# Shaping a minibinder against a helix-turn-helix protein

A tyrosine sits on one helix of this binding site, with a glycine and a cysteine close by and a pair of aspartates on another helix. The target is a helix-turn-helix type 11 domain-containing protein from Eubacteriales, possibly just one domain of it, and the binder is a 91-residue minibinder.

Target sequence: MRSNMLAKLIREGNTSTDKIICCEIGRLFDRLSDYLYLYDMDKGTVFYGVFCLVFLNGENESYEEIASRLHVASRTVDRYVKSCNVFAKKLIAVEYPLLKKYDSP

Starting binder: MFSKKEDKNFVSRMRKKQSIAVSKAKTKEELLKEFNKIFDEIIEFIKKGGELIGELFLISTARNLLMLVSFGLITKEDYEKVLKRAKKKLK

A model of the two together, with the target as the first chain:
């Protein structure tokens, strides 16, 4: 099982002194937020909510609390977390090559 | 409660305001003032019935503000002060 890439990127964006990397992480997160928001508006999903509440939020809500807020089962939150990482990986491969090193175990 | 179209219009409008603030502000103080206004508008949207989308957008906007620390446009202390003010107003 590969490590949670978005969790690595969050930690790196919070702690790194490399301004180029931090800016690229910020750009990725803004792009991913916009993509997921629009995807949800089109498909009726809650990917944007999962991304915001699991990865961007500074509060440590459990998956059960997040699921309750989004009106889904907690295993749906777990599944969507994995999907958010897949979406991020695809964006990194195409548009953010400087961040490819965070896609490694 | 807001429709999908009203939510989309709000989010689009507020993302534009963020872009303008970053491109046009001449000082750190102007930038922070504009972001405080943006957070105030998001909070009012939440209070008027846009609770879920408004709260999610608040979170992503806070992350964009953190990105400005990375750009060197504001300090970490500035970021924390803006968020503390916004959290207090949300209550």
């Amino acid at each position: 099982m590969r490590s949670n890439m978005l969790a690595k990127l969050i930690r790196e964006g919070n702690t790194s002194t490399d301004k180029i990397i931090c800016c690229e992480i910020g750009r990725l997160f803004d792009r991913l937020s916009d993509y997921l928001y629009l995807y949800d508006m089109d498909k009726g999903t809650v990917f944007y909510g999962v991304f915001c509440l699991v990865f961007l939020n500074g509060e440590n809500e459990s998956y059960e609390e997040i699921a309750s807020r989004l009106h889904v089962a907690s295993r749906t939150v777990d599944r969507y977390v994995k999907s958010c990482n897949v979406f991020a990986k695809k964006l990194i491969a195409v548009e953010y090559p400087l961040l490819k090193k965070y896609d490694s175990p | 409660m807001f429709s999908k179209k009203e939510d989309k219009n709000f989010v689009s409008r507020m993302r534009k305001k963020q872009s303008i603030a970053v491109s046009k502000a001449k000082t750190k103080e102007e930038l922070l003032k504009e972001f405080n206004k943006i957070f105030d508008e998001i909070i009012e949207f939440i209070k008027k019935g846009g609770e879920l989308i408004g709260e999610l957008f608040l979170i992503s906007t806070a992350r964009n503000l953190l990105m400005l620390v990375s750009f060197g446009l504001i300090t970490k202390e500035d970021y924390e002060k803006v968020l503390k003010r916004a959290k207090k107003k949300l209550k």

All structures and binding effects here are computed, not measured. Replacements are always in the binder, and each design is compared with the working design, the best one so far.

## 1. Positions 7 and 60

What happens with D7E in the binder's first helix and S60Q in its third?

Result: Predicted binding is much stronger, and both replacements enter the working design. Ser60 hydrogen-bonds only to target Tyr48. The longer Gln60 keeps that bond, adds one to target Asp34 and rests against Ser33 and Tyr48. Glu7 only grazes target Tyr37, losing the backbone hydrogen bond of Asp7. The glutamine's reach is a plausible explanation, but the two effects cannot be separated.

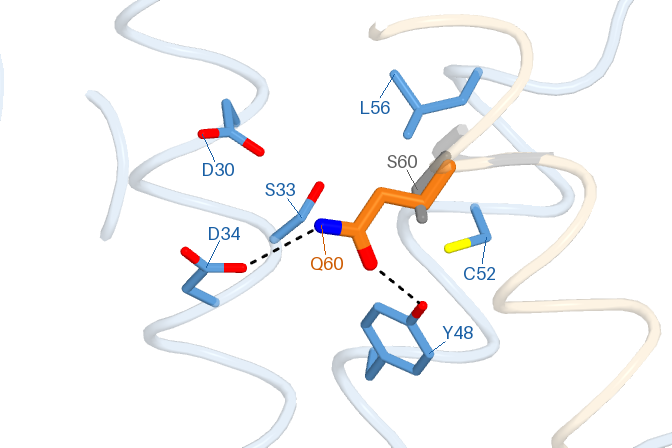
S60Q near target Asp30, Ser33, Asp34 and Tyr48, with the old side chain gray, the new one orange and target residues blue. Throughout, dashed lines are the polar contacts of just the one model drawn; the text counts only contacts that most of the models share.

## 2. Positions 52 and 60

How does the third helix respond to L52M with Q60L?

Result: The pair is predicted to destabilize the complex severely. Binder Leu52 touches target Leu70, and Gln60 bonds to target Asp34 and Tyr48, but the variant cannot be placed reliably. A leucine side chain cannot make those hydrogen bonds, although the methionine may share the blame.

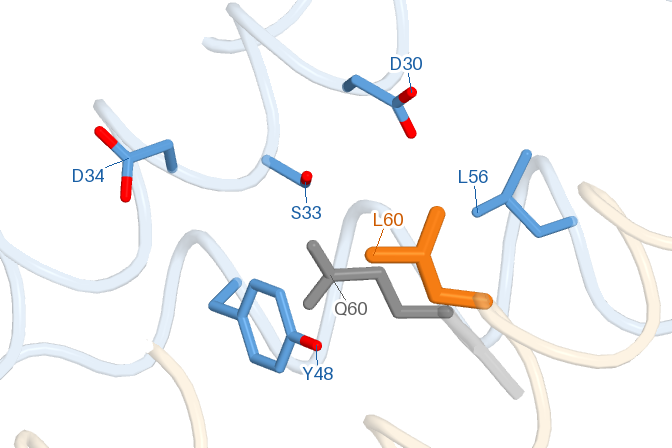
Q60L beside target Asp30, Ser33, Asp34 and Tyr48.

## 3. Position 60

What does an acidic side chain, Q60D, do here?

Result: It is expected to hurt. Asp60 hydrogen-bonds to target Ser33 and Tyr48, but the bond to Asp34 is gone, as is the salt bridge from binder Arg15 to target Asp30. Another negative charge probably sits poorly beside these aspartates.

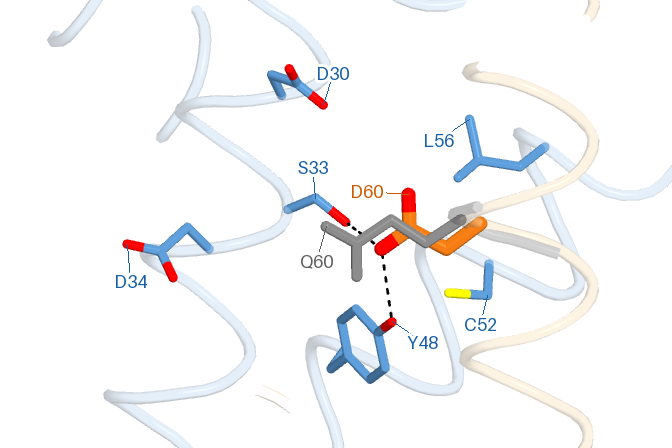
Q60D among target Asp30, Ser33, Asp34 and Tyr48.

## 4. Position 56

How does an aromatic ring fare in the third helix, with L56F?

Result: It is predicted to be strongly deleterious. Binder Leu56 nestles against target Tyr48, Gly49, Cys52 and Leu53. Phenylalanine keeps these partners and also reaches target Leu70, but binder Ile53 loses target Tyr48 and binder Met67 loses target Arg27. The ring may be nudging the helix out of place.

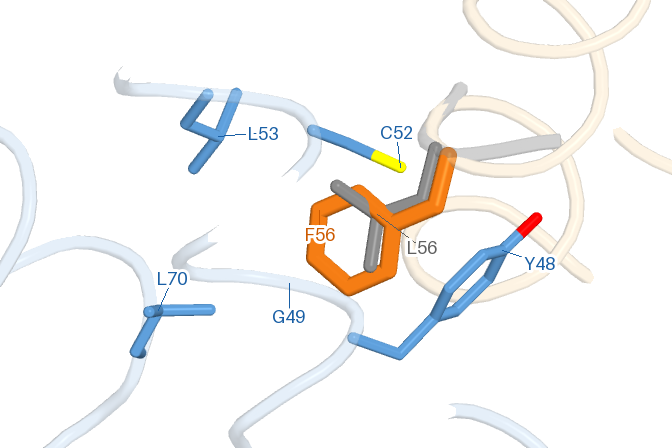
L56F with target Tyr48, Gly49, Cys52, Leu53 and Leu70.

## 5. Positions 15 and 56

What follows from R15Q in the first helix together with L56I?

Result: Predicted binding is far weaker. Binder Arg15 forms salt bridges with target Asp30 and Asp34, which neutral glutamine cannot do, and isoleucine reshapes the side chain facing target Gly49. No dependable binding arrangement emerges, and either replacement could be responsible.

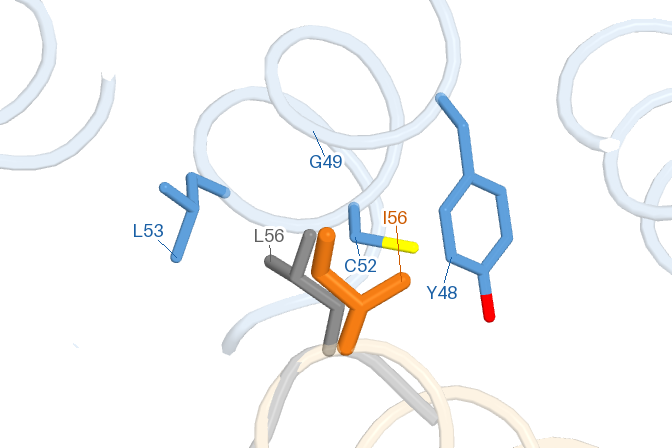
L56I near target Tyr48, Gly49, Cys52 and Leu53, with the variant laid onto the earlier design's pose.

## 6. Position 60

What about a positive charge, Q60R?

Result: The replacement is predicted to impair binding. Arg60 forms salt bridges with target Asp30 and Asp34, yet gives up glutamine's hydrogen bond to Tyr48, and binder Ile53 loses touch with target Tyr37 and Tyr48. Since both charges fall short, the position seems to favor a neutral polar group of suitable length.

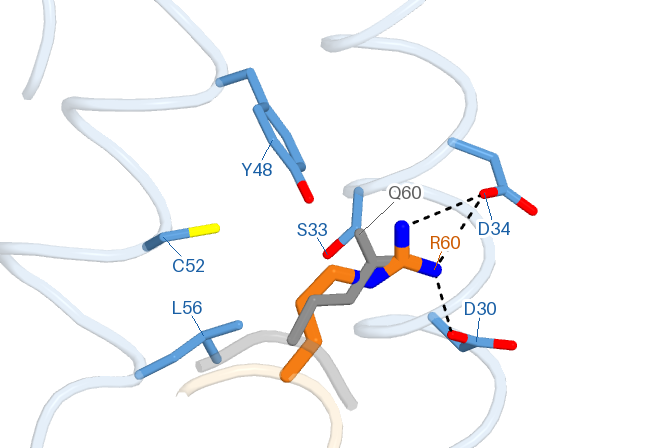
Q60R beside target Asp30, Ser33, Asp34 and Tyr48.

## 7. Position 15

What is the effect of reversing a charge with R15D?

Result: It is expected to hurt badly. The arginine's salt bridges to target Asp30 and Asp34 vanish, and Asp15 puts a like charge near Asp34. Binder Asn64 also loses its hydrogen bond to Asp30. Attraction has probably turned into repulsion.

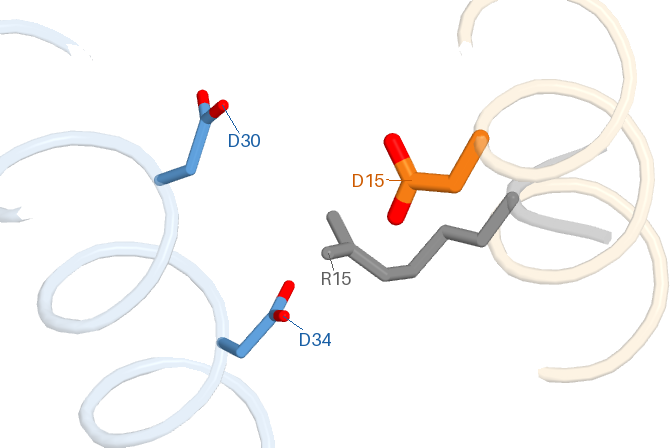
R15D opposite target Asp30 and Asp34.

## 8. Positions 55 and 63

How do E55M and R63P, both in the third helix, affect the complex?

Result: They are predicted to destabilize it greatly, leaving the binder's position uncertain. In the working design, Glu55 pairs with target Arg69, while Arg63 hydrogen-bonds to target Asn14 and lies against the target's Phe29 and Leu56. Methionine removes a charge, and proline tends to kink helices, so both are suspects.

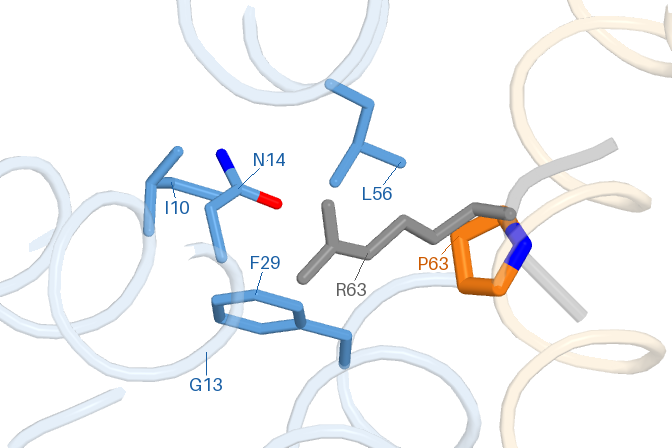
R63P near target Asn14, Phe29 and Leu56.

## 9. Position 56

What does L56I do by itself?

Result: Predicted binding is again much weaker. The leucine's fit against target Tyr48, Gly49, Cys52 and Leu53 gives way to a complex that cannot be modelled with confidence. Isoleucine has the same size but branches nearer the backbone, so shape appears to matter. This replacement alone could account for design 5, which leaves the effect of R15Q unknown.

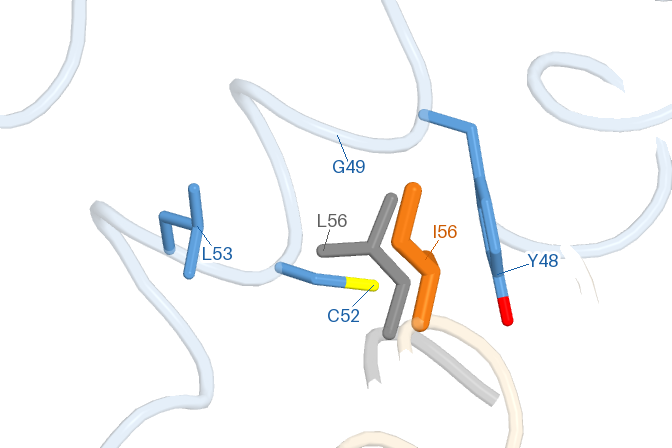
L56I with target Tyr48, Gly49, Cys52 and Leu53.

## 10. Position 4

What comes of K4S, near the start of the first helix?

Result: The shorter side chain is predicted to be deleterious. Lys4 only brushes target Met41, and Ser4 makes no lasting contact with the target. So small a difference does not readily explain the outcome.

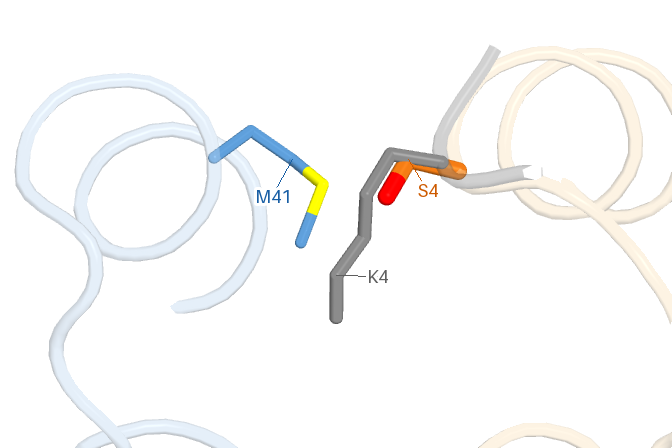
K4S near target Met41.

## 11. Position 67

How does M67I play out farther along the third helix?

Result: It is predicted to improve binding and joins the working design. Met67 lies against target Gly26 and Arg27, whereas Ile67 covers Cys23 and Gly26. Glycine leaves room on a helix surface, which a compact, less flexible side chain may fill well. Other contacts shift too, including a new backbone hydrogen bond between binder Phe57 and target Tyr48.

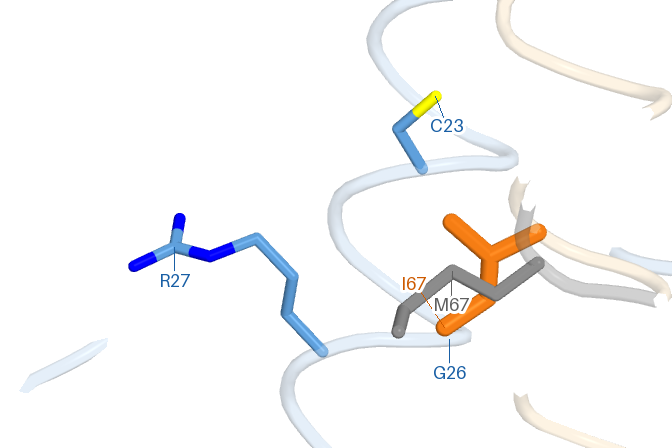
M67I beside target Cys23, Gly26 and Arg27.

## 12. Position 57

What happens when F57A removes a ring from the third helix?

Result: The replacement is predicted to impair binding severely, and no trustworthy placement is found. Phe57 meets the target only through the backbone hydrogen bond with Tyr48, which alanine could also make, so the contacts offer no explanation. The ring may support the binder's own fold.

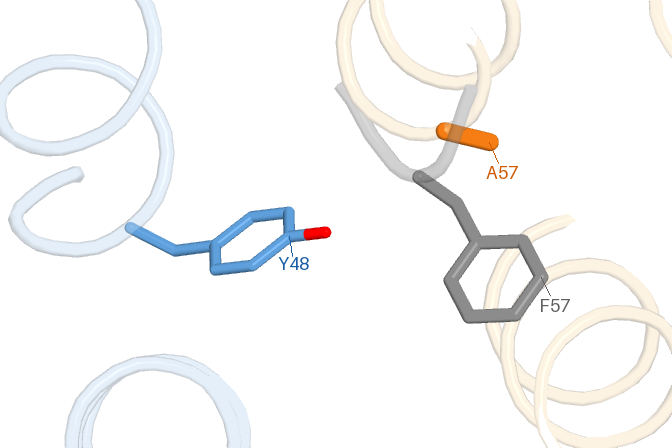
F57A near target Tyr48.

## 13. Positions 15 and 64

What do R15N and the third-helix replacement N64H do together?

Result: They are expected to hurt a great deal. Asn15 barely reaches target Asp34, forfeiting both of the arginine's salt bridges. His64 only skims target Asp30, to which Asn64 hydrogen-bonds, and binder Gln60 loses the bond it has to Asp30 in the working design. The polar network thins out, though neither replacement can be singled out.

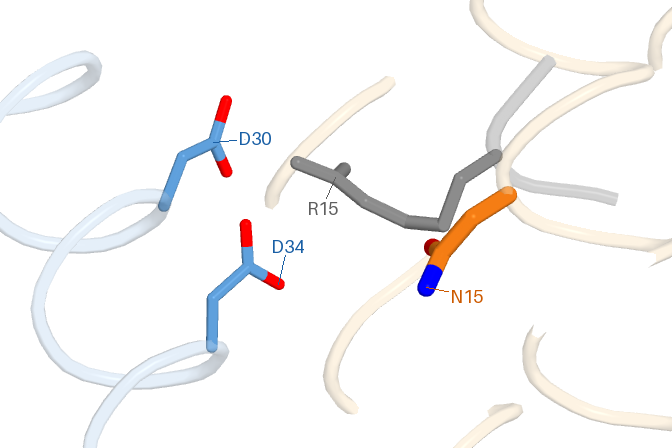
R15N opposite target Asp30 and Asp34.

## 14. Positions 15 and 60

How does R15K fare alongside Q60S?

Result: Predicted binding is weaker. Lys15 preserves the salt bridges to target Asp30 and Asp34. Ser60 bonds only to target Tyr48, while Gln60 also reaches both aspartates. The lost reach is a reasonable explanation, but lysine may carry its own cost.

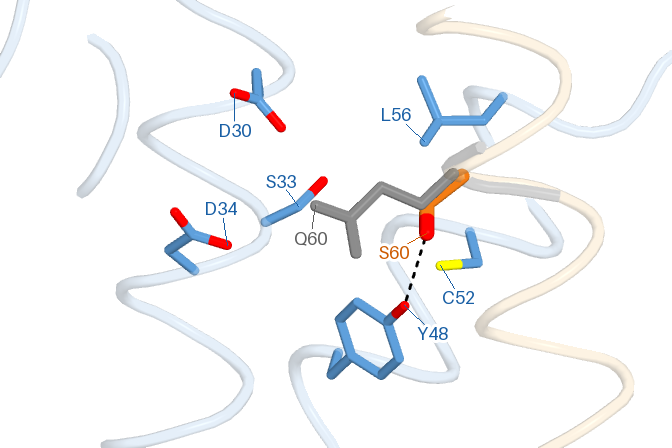
Q60S among target Asp30, Ser33, Asp34 and Tyr48.

## 15. Position 67

What does trimming one carbon, with I67V, achieve?

Result: It is predicted to destabilize the complex. Valine still touches target Gly26 but no longer Cys23, and binder Gln60 loses its bond to target Asp34. Methionine also misses Cys23, which suggests that isoleucine combines a useful shape with enough length.

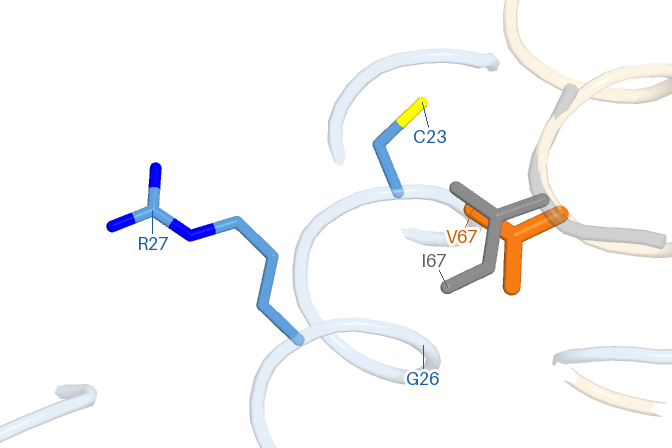
I67V beside target Cys23, Gly26 and Arg27.

## 16. Positions 56 and 64

What is the outcome of L56Y with N64Q?

Result: The combination is predicted to be highly deleterious, and the binder's placement becomes unreliable. Tyrosine brings a bulky ring to the leucine's spot against target Gly49 and Cys52, while glutamine lengthens the side chain that bonds to target Asp30. Crowding would agree with L56F, but N64Q may contribute.

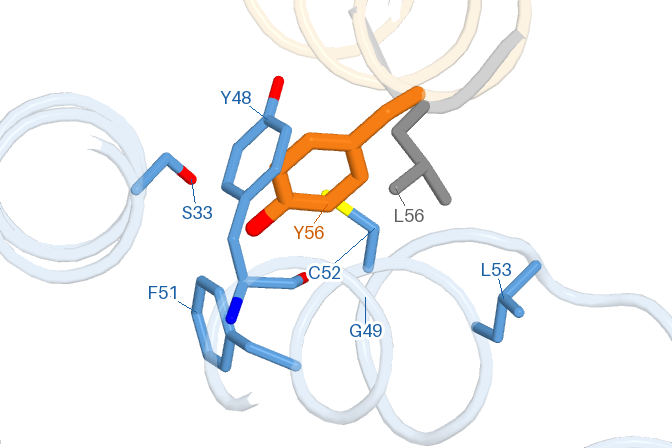
L56Y near target Tyr48, Gly49, Cys52 and Leu53, with the variant laid onto the earlier design's pose.

## 17. Position 71

How does F71L, toward the end of the third helix, affect binding?

Result: It is predicted to be beneficial and is carried forward. Leucine touches target Cys23 just as phenylalanine does, and binder Ser70 gains contact with target Cys22. The smaller side chain may let this end of the helix settle closer. The gain comes even though binder Lys8 and Phe57 lose their backbone hydrogen bonds to target Tyr37 and Tyr48, respectively.

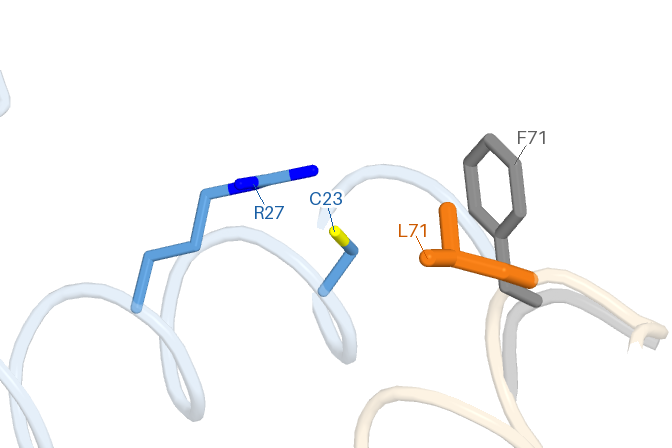
F71L beside target Cys23 and Arg27.

## 18. Position 66

What does a polar side chain, L66Q, bring to the third helix?

Result: Predicted binding is far weaker. Leu66 has no persistent target contact, and Gln66 gains a hydrogen bond to target Asn14. However, binder Leu52 loses target Leu70, and binder Gln60 loses its bond to target Asp34. The leucine may help hold the binder's shape, a role that the new bond would not replace.

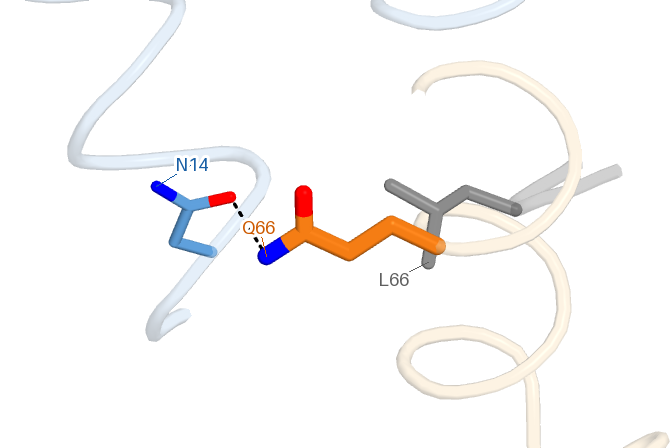
L66Q near target Asn14.

## The final design

Design 17 is the best overall, carrying D7E, S60Q, M67I and F71L. Its predicted binding is much stronger than that of the starting binder, and its interface is modelled with confidence.

Final binder: MFSKKEEKNFVSRMRKKQSIAVSKAKTKEELLKEFNKIFDEIIEFIKKGGELIGELFLIQTARNLLILVSLGLITKEDYEKVLKRAKKKLK

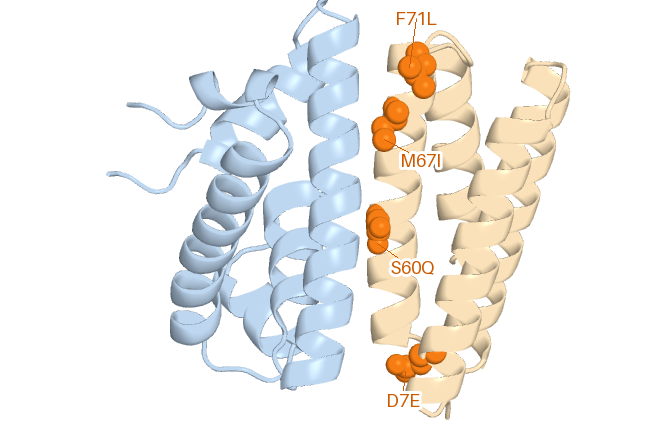
The whole final complex, with the target pale blue, the binder pale orange and the side chains that differ from the start as orange spheres.

## What this target wants

The predictions favor an interface carried mainly by the binder's third helix, with Arg15 reaching in from the first. Target Asp30 and Asp34 are best met by a positive charge at binder position 15 and neutral amides at 60 and 64, with Gln60 also bonding to target Tyr48. The evidence for Asn64 comes only from paired replacements.

Among the nonpolar contacts, the predictions favor leucine at binder position 56, against target Tyr48, Gly49, Cys52 and Leu53, along with isoleucine at 67 over target Gly26 and leucine at 71 against target Cys23. Binder Glu55 and Arg63 retain their links to target Arg69 and Asn14, and binder Leu52, Ile53 and Ile59 add packing, though none of these is tested alone.

The predictions argue against an acid at 15, either charge at 60, a ring or isoleucine at 56, and valine at 67. They also favor keeping binder Lys4, Phe57 and Leu66, whose side chains hardly meet the target. An added contact is not enough by itself, since L56F, Q60R and L66Q all gain one while predicted binding weakens.